# Editing a minibinder against a bacterial anti-sigma factor antagonist

A tyrosine sits in a loop at the binding site of this bacterial anti-sigma factor antagonist, offering both an aromatic face and a hydroxyl group. A 65-residue minibinder was modeled across that loop and the neighboring helices. All structures here were computed, so every effect on binding is a prediction and none is a measurement.

Target sequence: MELQVEQSGDIERLTFAGELTVQHSDKLRVSLMRTLDSVNHVFIDLENVTSVDLSCLQLLCSACHSSQKLNKLLTITDKRPEIFKKAIEDAGYSRHVGCASTINKSCLWIENGN

Starting binder: SLKEKIRIVLKLYKKASKNPELKEFMENSMELFKEIVSDPEVSEKQKETATDQSMKTALVYLKRN

Each round applied edits to the incumbent, the best design up to that point, and compared the result with it. Edited residues always belong to the binder, and the partners they touch belong to the target.

## The tyrosine loop and the central helices

Round 1 tried Ile36Trp/Gln53Val. Ile36, on the binder's second helix, had rested against the target's Tyr93 and Val97, while Gln53, on the third, lay against Leu54. The variant showed a loss of predicted affinity. Trp36 reached Ala91 and hydrogen-bonded to its backbone but left Val97, and Val53 touched Leu54 and Ser55. The binder's Phe25 and Ser29 both lost the target's Gln58, suggesting that the second helix had shifted, though neither edit could be blamed alone.

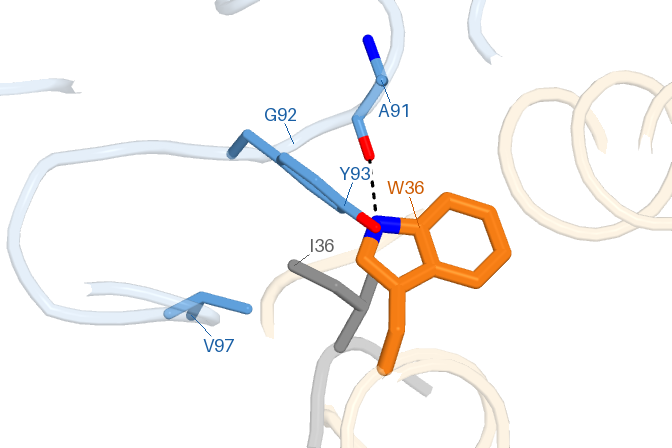
Ile36Trp beside Ala91, Gly92, Tyr93 and Val97, with the old side chain gray, the new one orange and target residues blue. These views use one predicted model apiece and draw its polar contacts as dashes; the discussion ignores those that don't recur across predictions.

Round 2 tried Phe25Tyr/Gln46Ala. Phe25 had contacted the target's Arg29, Gln58 and Leu59, and Gln46 had hydrogen-bonded to the backbone of Glu89 and leaned on Gly92. Incorporating the pair was predicted to reduce affinity. Tyr25 kept the same partners, but Ala46 only grazed the loop. Losing the glutamine's hydrogen bond was a plausible cause, although the added hydroxyl may also have mattered.

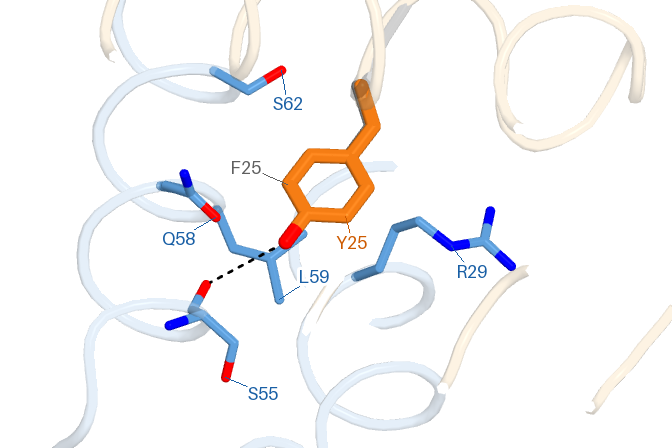
Phe25Tyr among the target's Arg29, Ser55, Gln58, Leu59 and Ser62.

Round 3 tried Glu24Gln/Glu41Asn. Glu24 had made a hydrogen bond to Ser66, and Glu41, in a binder loop, had lain against Arg95. In the prediction, these edits left the binder holding the target about as tightly. Gln24 merely brushed Lys69, while Asn41 stayed on Arg95. Neither negative charge appeared essential, and the starting design remained the incumbent.

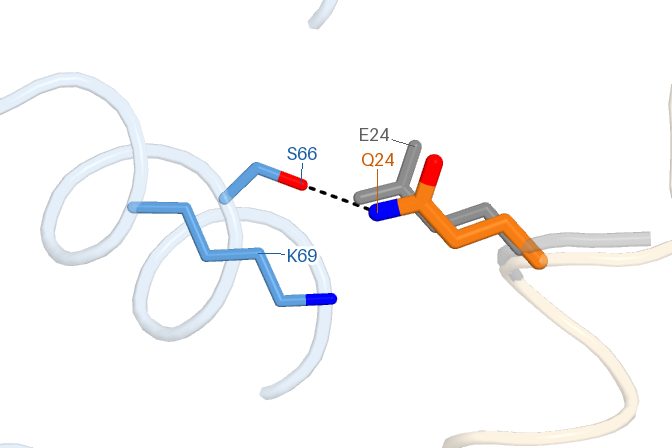
Glu24Gln near the target's Ser66 and Lys69.

## Along the binder's third helix

Round 4 tried Thr49Ala/Tyr61Arg. Thr49 had touched Asp90, and Tyr61 had rested on the target's Ser25 and hydrogen-bonded to it. Predicted affinity fell. The model could not place this variant reliably, so there were no contacts to explain the loss or divide it between the edits.

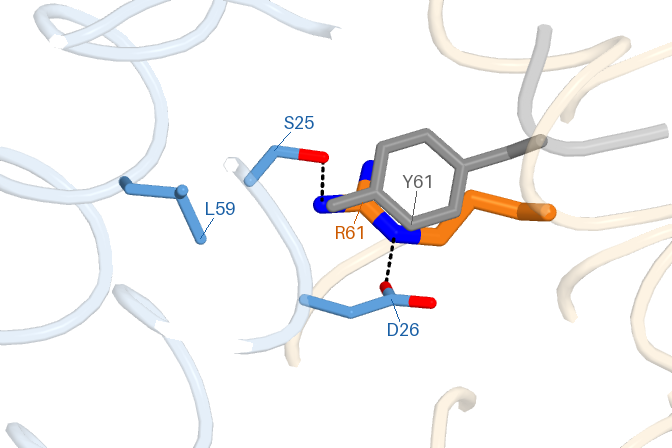
Tyr61Arg with the target's Ser25, Asp26 and Leu59.

Round 5 tried Ala58Leu, at a position with no consistent target contact. Incorporating it was predicted to boost affinity, and the variant became the incumbent. Leu58 found no steady partner either, and the binder's Thr57 lost touch with Ser55, so the contacts did not explain the gain. Leucine may have improved packing within the binder itself.

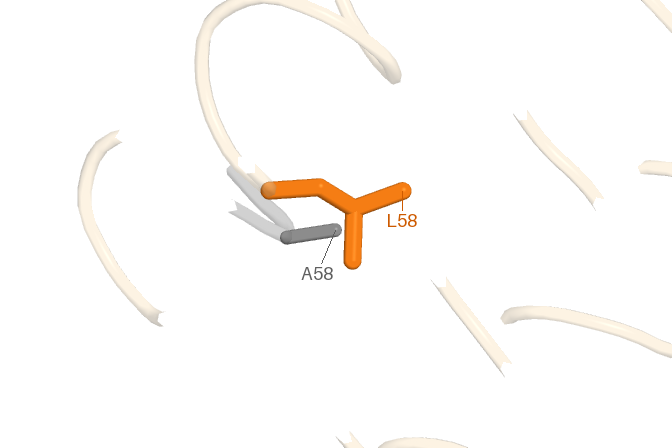
Ala58Leu, with no target residue close enough to be drawn.

Round 6 tried Glu41Ser/Thr57Val. In the incumbent, Glu41 only skimmed His96, and Thr57 sat against Val22. The pair probably left the binder gripping the target more tightly, according to the model, and both edits were carried forward. Ser41 lightly touched His96 and Val97, and Val57 stayed on Val22, while the binder's Glu21 lost its salt bridge to the target's Arg29. Replacing threonine's hydroxyl with a methyl plausibly suited the nonpolar Val22, but neither edit was tested alone.

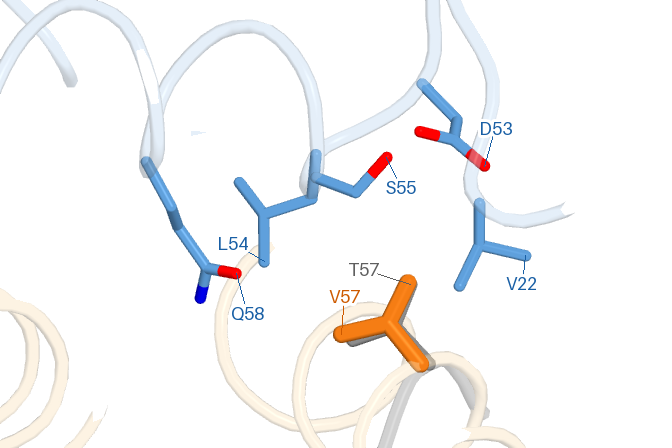
Thr57Val near the target's Val22, Asp53, Leu54, Ser55 and Gln58.

Round 7 tried Ala50Tyr/Tyr61Phe. Ala50 had nestled against Ala91, while Tyr61 touched the target's Val22 and Ser25, hydrogen-bonding to the serine. The result was a large loss of predicted affinity. Tyr50 reached Leu54 and hydrogen-bonded to Tyr93, but the binder's Gln46 and Thr49 lost their contacts with Gly92 and Asp90. Phe61 gave up Val22 and the hydrogen bond. The ring at position 50 may have pushed the helix off the loop, and the missing hydroxyl could have added to the cost.

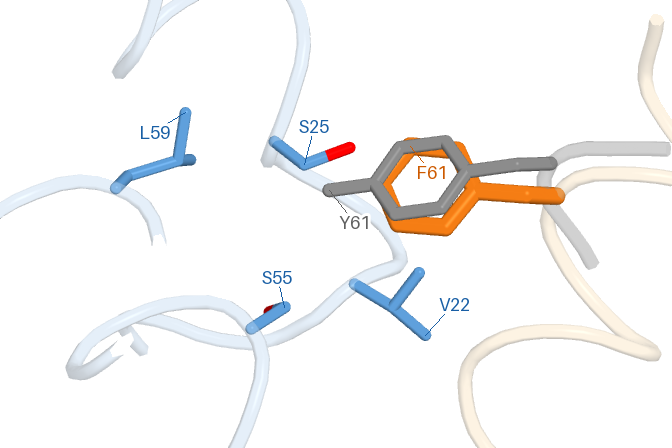
Tyr61Phe beside the target's Val22, Ser25, Ser55 and Leu59.

## The target's Gln58 and the flanking loops

Round 8 tried Ser29Leu, where the serine had sat against the target's Gln58. Introducing leucine was expected to weaken binding. Leu29 still met Gln58, but the binder's Phe25 no longer did, and its Asn28 lost a hydrogen bond to Ser62. The larger side chain probably crowded the middle of the interface.

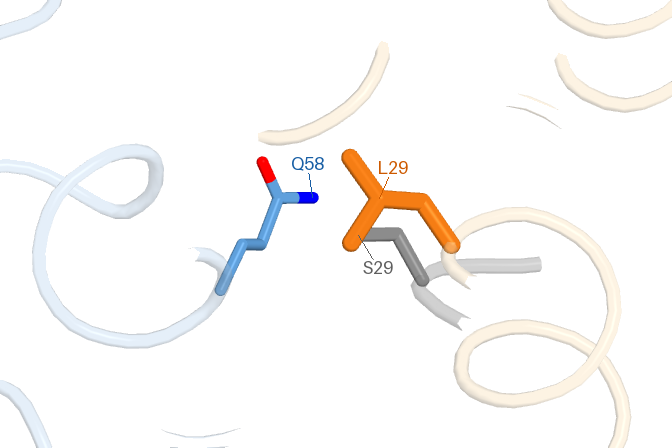
Ser29Leu against the target's Gln58.

Round 9 tried Glu35Asn/Gln46Leu. Glu35 had made only glancing contact with Val97 and Gly98, whereas Gln46 hydrogen-bonded to Glu89, including its backbone, and touched Gly92. The modeled binder held the target far less tightly. Asn35 had no lasting partner, and Leu46 lay against Asp90 and Gly92 with no means of hydrogen bonding through its side chain. Together with round 2, this suggested that the loop preferred a polar donor at position 46, though both rounds carried another edit.

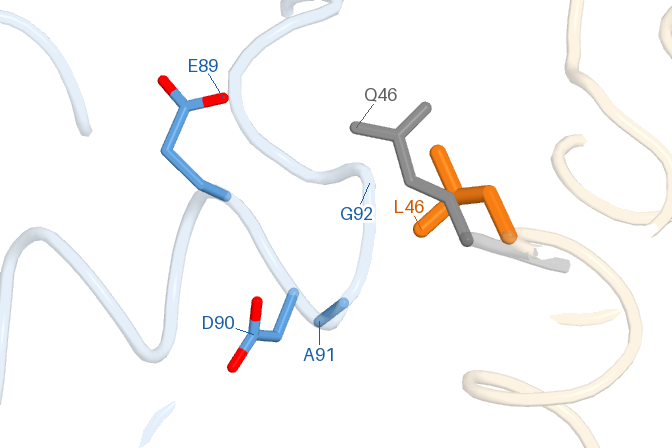
Gln46Leu beside the target's Glu89, Asp90, Ala91 and Gly92.

Round 10 tried Val60Arg, at a position that had leaned on Val22. The variant gave a drop in predicted affinity. Arg60 kept that contact, but the binder's Val57 lost it, and its Arg64 lost a hydrogen bond to the Val22 backbone. A long, charged side chain seemed to disturb this small nonpolar cluster.

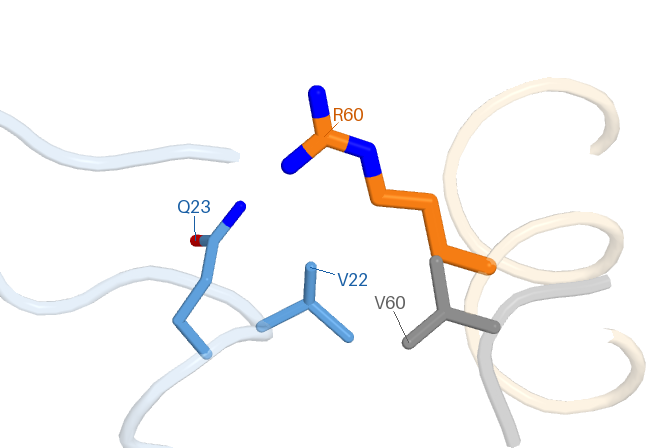
Val60Arg near the target's Val22 and Gln23.

## The stretch from Leu54 to Tyr93

Round 11 tried Gln53Phe, where glutamine had lain against Leu54. Incorporating it was predicted to reduce affinity sharply. Phe53 touched the same leucine and gained no partner, while the binder's Ile36 lost Val97 and its Val57 lost Val22. A rigid ring may have propped the surfaces apart where a flexible glutamine could bend away.

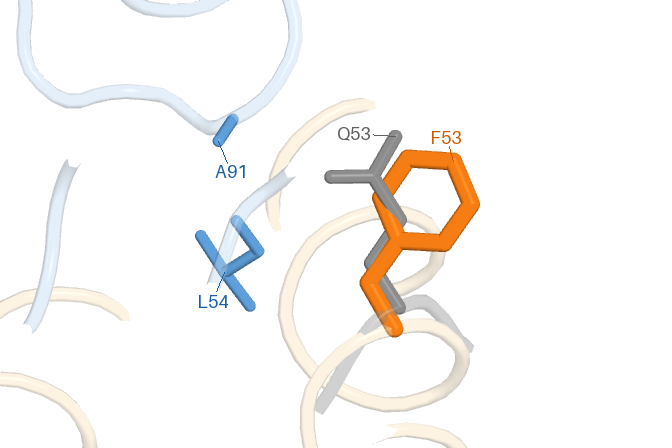
Gln53Phe with the target's Leu54 and Ala91.

Round 12 tried Ala50Phe, again replacing the methyl that touched Ala91. By the model's estimate, this left the binder attached far more weakly. Phe50 contacted Leu54, Ala91 and Tyr93, yet the binder's Gln46 and Thr49 lost Gly92 and Asp90, just as in round 7. The ring alone was therefore enough for a large predicted loss, probably because it wedged its neighbors away from the loop.

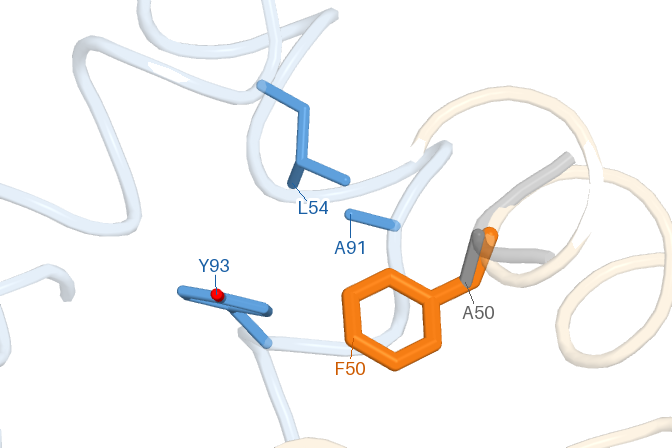
Ala50Phe among the target's Leu54, Ala91 and Tyr93.

Round 13 tried Ile36Trp by itself, where isoleucine had rested on Tyr93 and Val97. Predicted affinity fell steeply. Trp36 kept both partners, but the binder's Leu32 lost Tyr93 and its Ser29 lost the target's Gln58. As round 1 had hinted, the indole was probably too bulky for the second helix to stay seated.

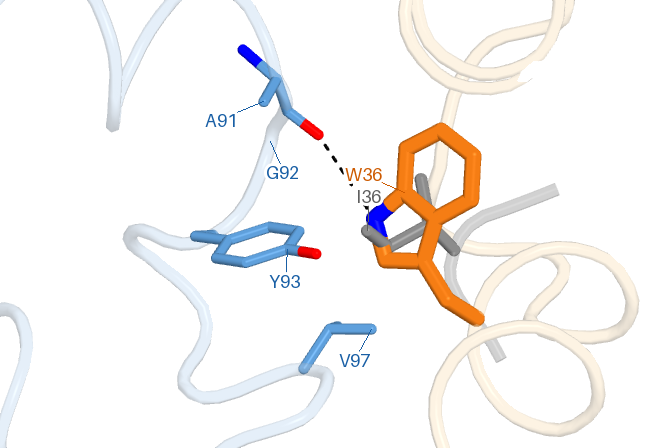
Ile36Trp beside the target's Ala91, Gly92, Tyr93 and Val97.

Round 14 tried Thr49Lys, where threonine had touched Asp90. Incorporating lysine was predicted to lower affinity. Lys49 formed a salt bridge with Asp90, but the binder's Ala50 lost Ala91 and its Asn28 lost the hydrogen bond to Ser62. Salt bridges must pay for displacing water, and this one apparently did not offset the changes elsewhere.

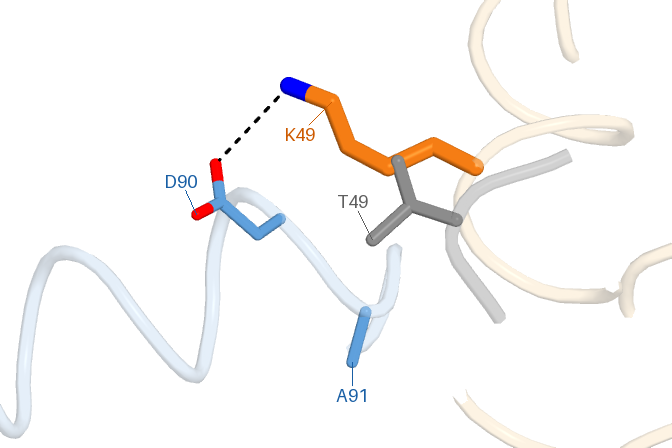
Thr49Lys near the target's Asp90 and Ala91.

Round 15 tried Ile36Tyr/Tyr61Phe. Ile36 had contacted Tyr93 and Val97, and Tyr61 had touched the target's Val22 and hydrogen-bonded to its Ser25. The computed outcome was a binder that held on far less tightly. No trustworthy arrangement of the complex emerged, so contacts offered no explanation. The result was consistent with aromatic rings fitting poorly at position 36, without isolating that edit.

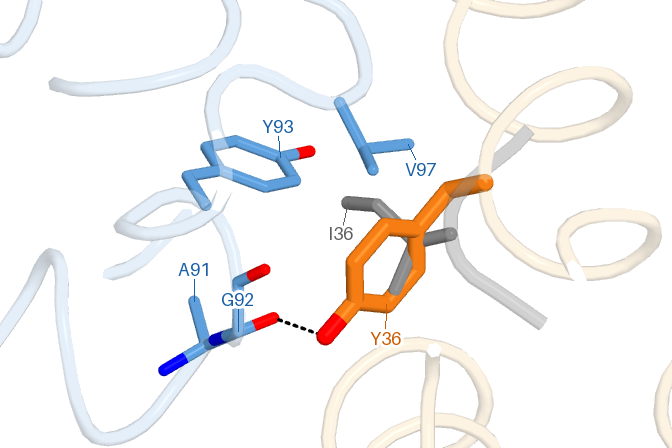
Ile36Tyr with the target's Ala91, Gly92, Tyr93 and Val97.

Round 16 tried Asn28Val/Ala50Leu. Asn28 had hydrogen-bonded to Ser62, and Ala50 had touched Ala91. The variant showed a gain in predicted affinity and became the incumbent. Val28 settled against His65, and Leu50 spanned Leu54 and Ala91 without dislodging the binder's Gln46 or Thr49. The binder's Val57 gained Leu54, and its Tyr61 switched its hydrogen bond from the target's Ser25 to Gln58. Leucine may have filled space that could not take a ring, though the credit could not be separated from Val28.

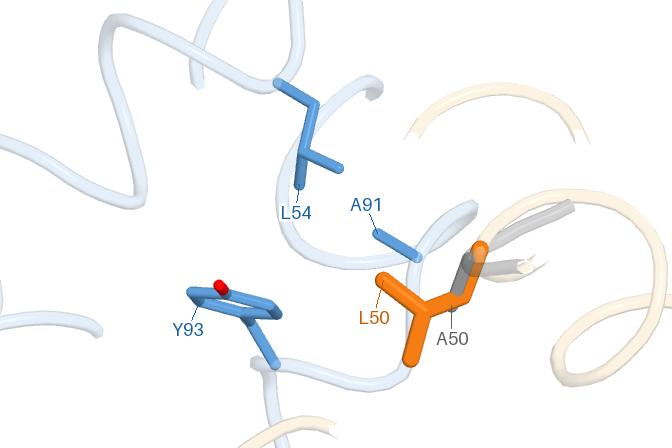
Ala50Leu among the target's Leu54, Ala91 and Tyr93.

## What this target wants

The best design overall carried Asn28Val/Glu41Ser/Ala50Leu/Thr57Val/Ala58Leu. It was predicted to bind far better than the starting design, and its interface was modeled with confidence.

Final binder: SLKEKIRIVLKLYKKASKNPELKEFMEVSMELFKEIVSDPSVSEKQKETLTDQSMKVLLVYLKRN

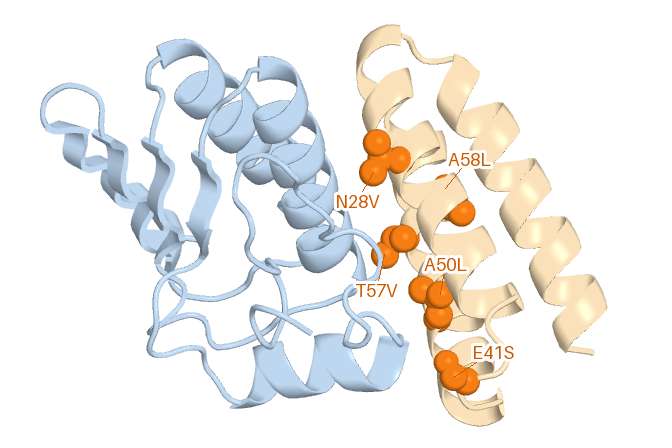
The whole final complex, with the target pale blue, the binder pale orange and the side chains that differ from the start as orange spheres.

The predictions favored moderately sized aliphatic side chains on the target's nonpolar patches. The binder's Leu32 and Ile36 covered Tyr93 and Val97, Leu50 met Leu54 and Ala91, Val57 and Val60 met Val22, and Val28 met His65. Leu58 helped without steadily touching the target.

Around these, the favored design kept polar groups. The binder's Gln46 hydrogen-bonded to Glu89, and its Arg64 to the backbone of Val22 and Gln23. Its Tyr13 and Tyr61 hydrogen-bonded to the target's Gln58, which also lay against the binder's Phe25 and small Ser29. Binder positions 24 and 41 appeared more tolerant.

The predictions argued against aromatic rings at binder positions 36, 50 and 53, leucine at 29, and long positive side chains at 49 and 60. Less directly, they argued against giving up Gln46 or Tyr61. Above all, they favored side chains that filled the available space while leaving their neighbors in contact with the target.